# Nanobody designs against a DUF4124 protein

The target is a DUF4124 domain-containing protein from *Stutzerimonas zhaodongensis*.

Target sequence: MRITPIVLVAFVVSPWATAEIYRWVDAQGNVHFDSRSRPGAEQVEVRPQVIERDEATRVREARTERFFDARRQEQQAAKQAAGEWRVKRERACSEWKQQLSQLSEGGRYFREDAKGERVYYSDEEIGATRRQLASRIGQNCS

Starting nanobody, numbered sequentially along the chain: QVQLVESGGGLVQPGRSLRLSCAASGYLSSFLLMAWYRQAPGKQRELVASILGDFLKNYADSVKGRFTISRDNGKNTVYLQMNSLKPEDTAVYYCNVNNTGYWGQGTQVTVSS

Folding the sequences together gives this model.
């Protein structure tokens, strides 16, 4: 009776060992970390130092980026505010010059009283207003 | 072609304050004389305050010492600061420029307890 040897090819599954850390508290209340499971031990998620270092690097980089983004936003707001102020000043100067030109043409100006009747500004009032406009133009306009 | 837009009205208690604004827009022209008027229901429109240039201000007697007109030519805006408001100040407030036919829609001011 010929016994044929069956060659069993055992596939050796190499166990990839994962490091497991357990947290437990001793009778004195001191916290310990151990690779062995024991009564009252809790499994702790192990984060490799390389992963934690990369995460810490990402957090620092994100914080740095937010800081410089805030600085850039502040600089852009300052540039925009300066541009808006310049436009406002130029518009004001244009209007003051036009007001002075109109007052210099010798036109009559009036307001209404409580009865709706015209009360004209005097030559003295108009003259004072012209002088104040000229002074403001001289102080604020190129 | 000037557009006038009044704002800053509302319902307030007596003794409170409001600040009205009138923004002018459209073709750039001189806004030498600017004025605030008000109209209560069933009454004629009346002058409240006027300003010639930035300097020469006039007020209705009923608002003297309580209201202040001012302007900001950089924004083409005239303001009316209304302090110590009374029920008698209840009206629609309008601005006007150079005694022209240009009027805004007005802003309602209601002073009630």
């Amino acid at each position: 009776m010929r016994i044929t040897p069956i060659v069993l090819v055992a596939f050796v599954v190499s166990p990839w060992a994962t490091a497991e850390i357990y947290r437990w508290v001793d009778a004195q209340g001191n916290v310990h970390f151990d690779s062995r499971s024991r009564p009252g031990a809790e499994q702790v998620e192990v984060r490799p130092q390389v992963i934690e270092r990369d995460e810490a690097t990402r957090v620092r980089e994100a914080r740095t980026e937010r800081f410089f983004d805030a600085r850039r936003q502040e600089q852009q707001a300052a540039k925009q505010a300066a541009g808006e102020w310049r436009v406002k000043r130029e518009r004001a100067c244009s209007e003051w010059k036009q007001q002075l030109s109109q007052l210099s043409e010798g036109g009559r100006y009036f307001r209404e009283d409580a009865k709706g009747e015209r009360v004209y500004y005097s030559d003295e009032e108009i003259g004072a207003t012209r002088r104040q406009l000229a002074s403001r133009i001289g102080q604020n306009c190129s | 072609q000037v557009q006038l837009v009044e704002s800053g009205g509302g319902l307030v208690q007596p003794g409170r304050s409001l600040r009205l604004s009138c923004a002018a827009s459209g073709y750039l022209s001189s806004f030498l004389l600017m004025a605030w008027y008000r109209q209560a229901p069933g009454k004629q429109r009346e002058l409240v305050a006027s300003i010639l240039g930035d300097f020469l201000k006039n007020y209705a007697d009923s608002v003297k010492g309580r209201f202040t007109i001012s302007r900001d030519n950089g924004k083409n805006t005239v303001y009316l600061q209304m302090n110590s408001l009374k029920p008698e100040d209840t009206a629609v407030y309008y601005c006007n420029v150079n005694n022209t036919g240009y009027w805004g829609q007005g802003t309602q001011v209601t002073v009630s307890s």

All structures and binding outcomes here come from prediction, and none has been measured.

## The CDR loops at target Q98, Q99 and F110

Design 1 combines F31->S in CDR1 with G53->P in CDR2, and predicted affinity is lower than at the start. Binder F31 grazes target E95 and Q99, while serine grazes only Q99. Proline rests against target Q99 and T129, where glycine only brushes Q99. However, binder D54 loses its hydrogen bond to target W96, and binder N73 leaves target A92. Proline may distort the loop, but the replacements cannot be judged separately. The start remains the working design.

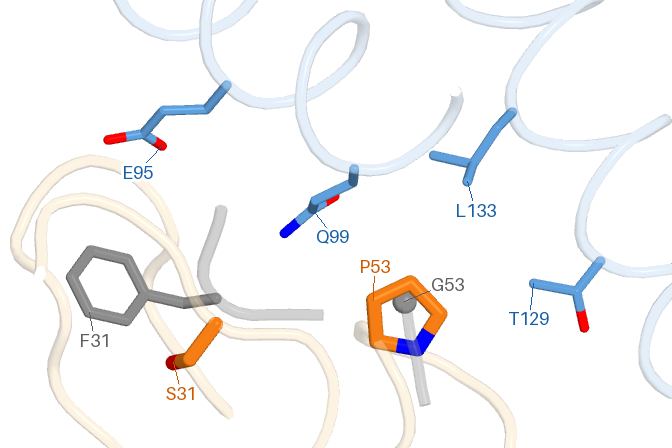
G53->P and F31->S near target E95, Q99, T129 and L133, with old side chains gray, new ones orange and target residues blue. The close-ups each come from a single predicted structure, whose polar contacts are dashed; the discussion ignores those that don't recur across predictions.

Design 2 pairs F31->L with N99->K in CDR3. Predicted affinity is lower, and both are dropped. Binder N99 lies against target F110 and hydrogen-bonds to its backbone, whereas neither new residue holds a steady contact. A short amide probably suits that strand better than a long lysine, though F31->L may share the cost.

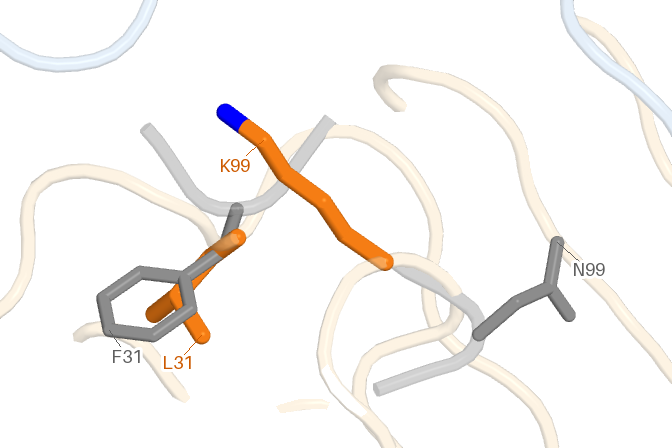
N99->K and F31->L, with the old binder laid onto the new pose and no target residue near enough to draw.

Design 3, S29->V in CDR1, lowers predicted affinity and is set aside. Serine and valine both merely skim target Q98, so the contacts do not explain the loss.

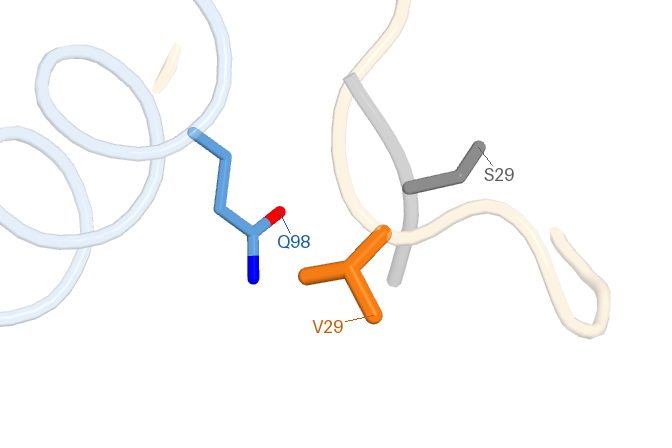
S29->V beside target Q98.

Design 4 makes the replacement G53->R, and predicted affinity is far lower. Glycine sits lightly by target Q99; with arginine, the binder cannot be placed reliably. A long, positive side chain may be repelled by nearby target R136. The working design is unchanged.

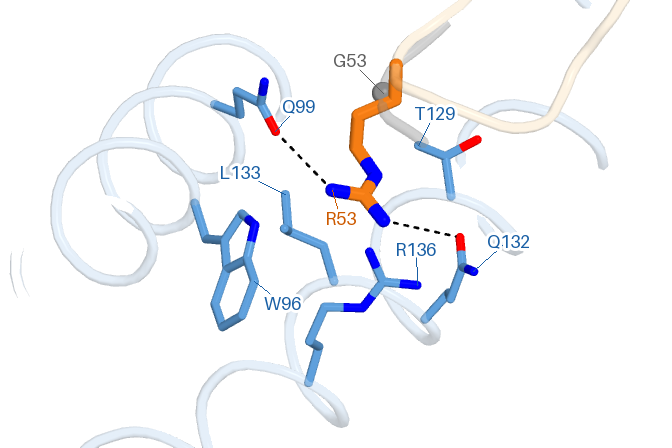
G53->R among target W96, Q99, T129, Q132, L133 and R136.

## Around target Y121 and the T129 helix

Design 5 joins L33->I in CDR1 to K57->P in CDR2. Predicted affinity is higher, making this the working design. Isoleucine keeps leucine's faint contacts with target F110 and Y121 and also brushes Y109. Neither lysine nor proline at binder position 57 steadily meets the target.

Elsewhere, the backbone of binder F31 gains a hydrogen bond to target Q99, and binder L52 settles against target T129. Hydrogen bonds from binder D54 to target W96 and from binder N58 to target Y121 disappear. A branched isoleucine and a rigid proline may help by shaping the loops, but neither can be credited alone.

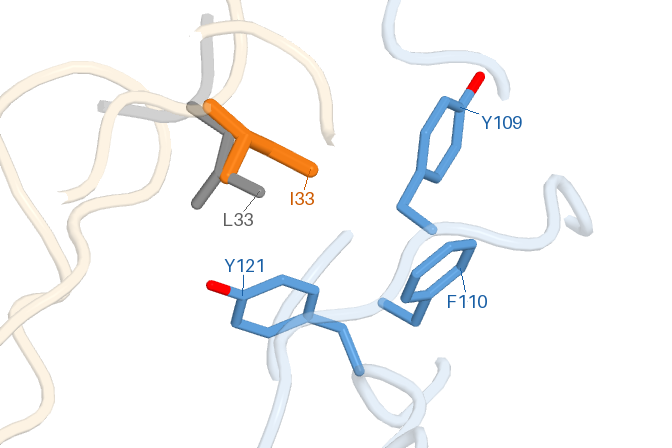
L33->I beside target Y109, F110 and Y121.

Design 6, F55->Y in CDR2, gives higher predicted affinity and is carried forward. Phenylalanine lies against target Q132, L133 and R136, while tyrosine sits along the same helix at A128, T129 and Q132. Binder D54 also regains its hydrogen bond to target W96. The added hydroxyl may favor a more polar setting for the ring, leaving the neighboring aspartate better placed.

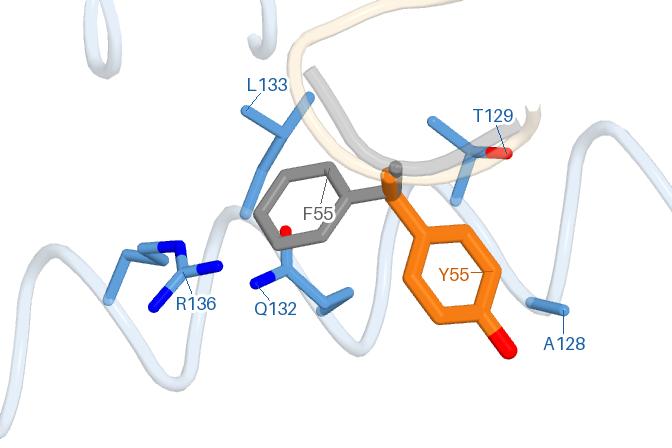
F55->Y along target A128, T129, Q132, L133 and R136.

## CDR1 at target E95

Design 7 tests F31->L alone. Predicted affinity is far lower, so phenylalanine stays. In the working design, binder F31 now leans on target E95, and its backbone hydrogen-bonds to E95 and Q99. Leucine has only a glancing contact with target Q102. Binder S30 also loses its packing against target Q99, and binder D72 its salt bridge to target K88. The aromatic ring seems to hold CDR1 in position along this helix.

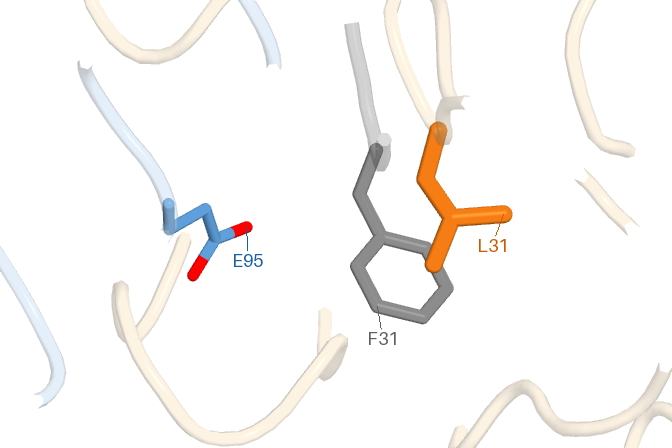
F31->L beside target E95.

## CDR2 between the target's helices and Y121

With design 8, L52->V, predicted affinity is far lower, and leucine is retained. It spans target Y121 and T129, whereas the valine variant has no dependable binding arrangement. Valine is shorter and branches nearer the backbone, so it may fail to fill this space.

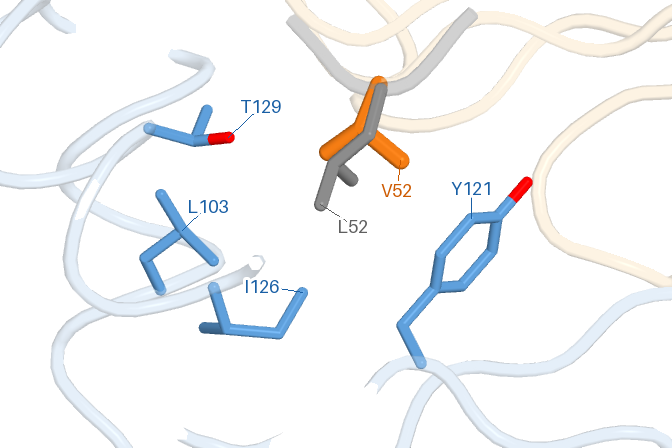
L52->V among target L103, Y121, I126 and T129.

Design 9 introduces S50->R, which sharply lowers predicted affinity and is discarded. Serine just reaches target R111 and Y121, and with arginine the binder's placement becomes uncertain. Crowding and a positive charge beside target R111 are plausible causes.

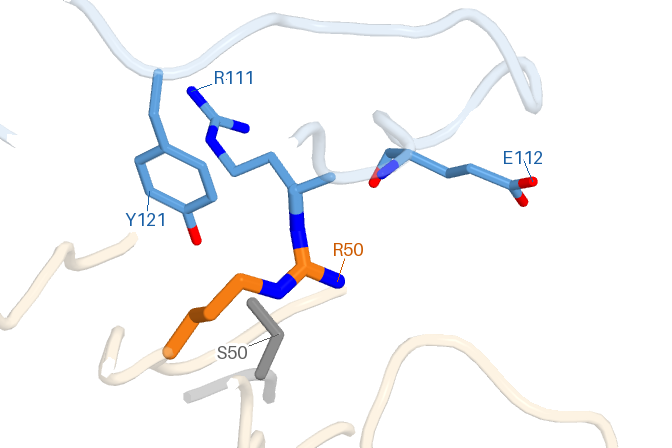
S50->R near target R111, E112 and Y121.

Design 10 carries G53->E and has lower predicted affinity. Glutamate reaches further than glycine, lying against target Q99 and L133 and forming a salt bridge with R136. The backbone of binder S29 gains a hydrogen bond to target Q98, and binder I33 and N73 settle against target Y121 and W96, respectively.

In exchange, binder S30 and L32 lose their respective contacts with target Q99 and L103, and binder D54 loses its hydrogen bond to target W96. An acid next to D54 may compete with it for target R136, costing more than the new contacts return. The replacement is not kept.

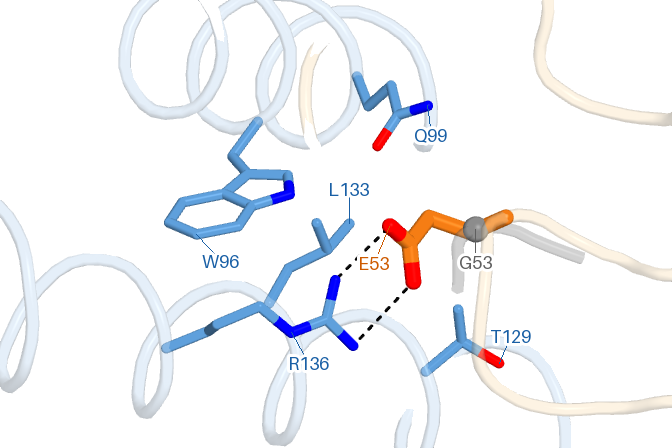
G53->E among target W96, Q99, T129, L133 and R136.

Design 11 combines G53->L and N58->S, leaving predicted affinity about the same. Leucine meets target Q99 more fully than glycine, and serine preserves asparagine's hydrogen bond and packing with target R111. Binder L32, I33 and L47 gain contacts with target Q102, Y121 and D113, respectively. Meanwhile, binder S30 slips off target Q98, and binder F31 loses its backbone hydrogen bonds. Gains and losses appear to cancel, and neither replacement is adopted.

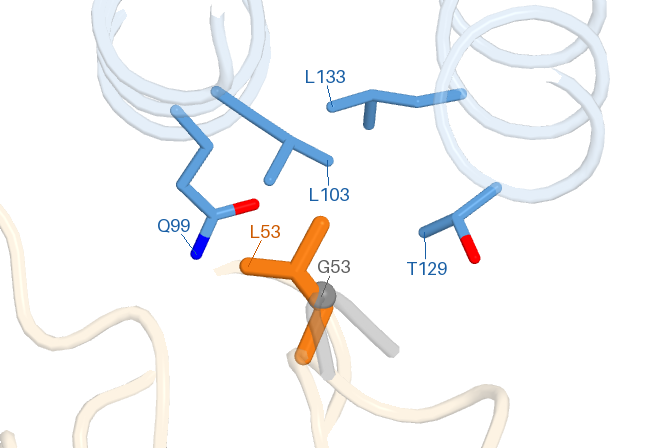
G53->L among target Q99, L103, T129 and L133.

Design 12 makes D54->N and Y55->G together. Predicted affinity is far lower, and the working design stands. Binder D54 hydrogen-bonds to target W96 and forms a salt bridge with R136, while binder Y55 covers target A128, T129 and Q132. The variant yields no trustworthy complex. Losing the charge, losing the ring or loosening the backbone could each be responsible.

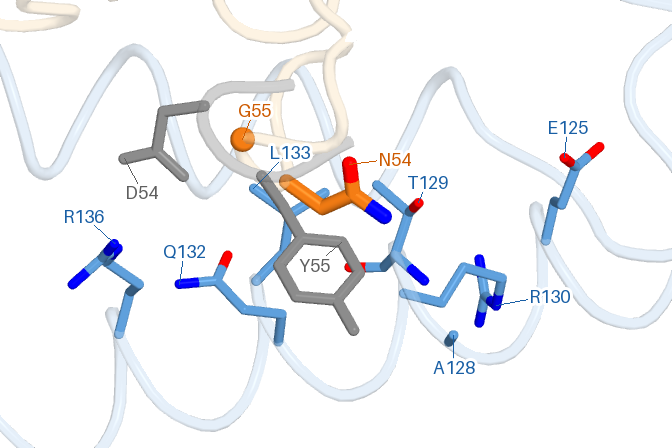
D54->N and Y55->G, with the variant laid onto the earlier design's pose, near target E125, A128, T129, R130, Q132, L133 and R136.

## CDR1 and CDR2 at the Q99 helix and target R111

In design 13, S29->L lowers predicted affinity, so serine remains. Serine skims target Q98 and Q102, and leucine touches E95 and Q98 just as lightly, but binder F31 loses its backbone hydrogen bond to target E95. Together with the valine result, this suggests that a small polar residue suits this polar edge.

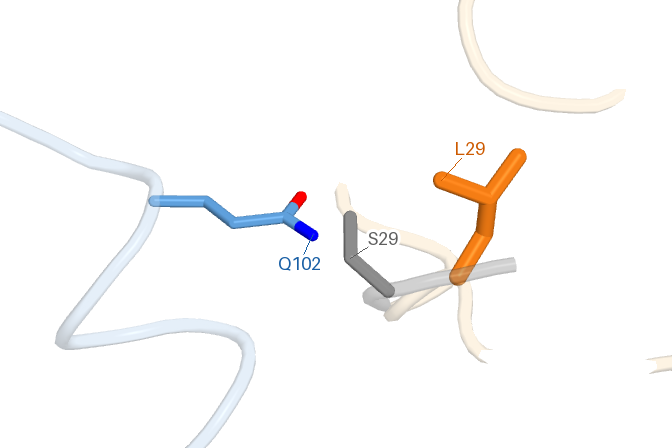
S29->L beside target Q102.

Design 14 tries G53->S. Predicted affinity is higher, and this becomes the working design. Glycine's faint contact with target Q99 gives way to a hydrogen bond, with nothing lost elsewhere. Small, uncharged serine apparently engages the glutamine's amide without displacing its neighbors.

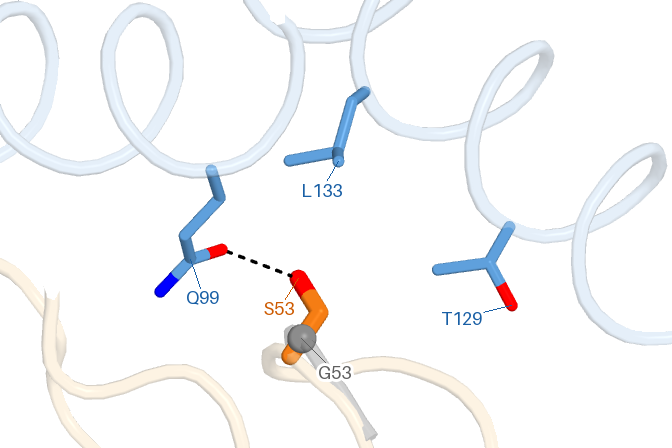
G53->S near target Q99, T129 and L133.

Design 15, S50->I, leaves predicted affinity essentially unchanged and is not carried forward. Isoleucine presses against target R111, which serine only brushes, but binder N58 loses its hydrogen bond to that arginine. The trade looks even. Since some bulk is tolerated here, arginine's earlier penalty more likely reflects its charge or length.

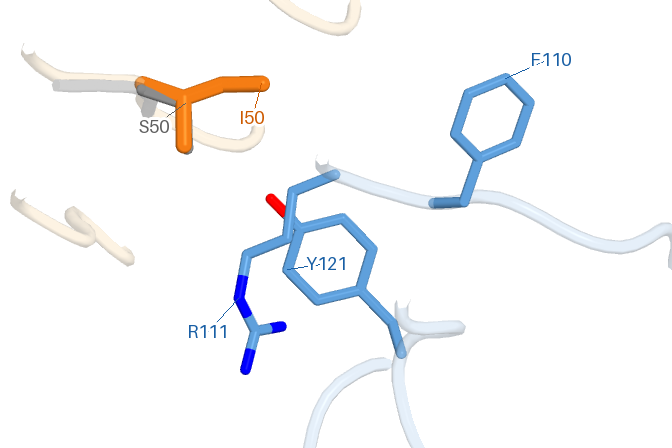
S50->I near target F110, R111 and Y121.

## The whole interface

The best overall is design 14, carrying L33->I, G53->S, F55->Y and K57->P. Its interface is modelled with confidence, and its predicted affinity is far higher than the start's.

Final sequence: QVQLVESGGGLVQPGRSLRLSCAASGYLSSFLIMAWYRQAPGKQRELVASILSDYLPNYADSVKGRFTISRDNGKNTVYLQMNSLKPEDTAVYYCNVNNTGYWGQGTQVTVSS

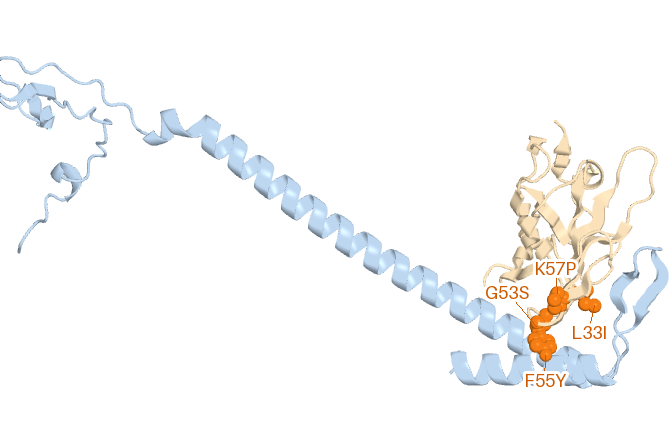
The final complex, with the target pale blue, the binder pale orange and side chains that differ from the start as orange spheres.

In CDR2, the predictions favor leucine at 52 to span target Y121 and T129, and a small hydrogen-bonding residue at 53 for target Q99. They favor tyrosine at 55 along the T129 helix, beside an aspartate at 54 that engages target W96 and R136, although that aspartate is never replaced alone.

In CDR1, they favor serine at 29 and an aromatic ring at 31, with the backbone bonded to target E95 and Q99. Binder I33 and P57 are supported only as a pair. Polar contacts extend the modelled interface: binder S30 to target Q102, Y37 to target E112, N58 to target R111, D72 to target K88, N73 to target Q99 and N99 to the backbone of target F110.

The predictions disfavor either charge at binder position 53, arginine at 50, valine at 52, leucine at 31, aliphatic residues at 29, and removing the charge at 54 together with the ring at 55. Added contacts bring little predicted benefit when they come at the expense of the hydrogen bonds already holding these loops to the target.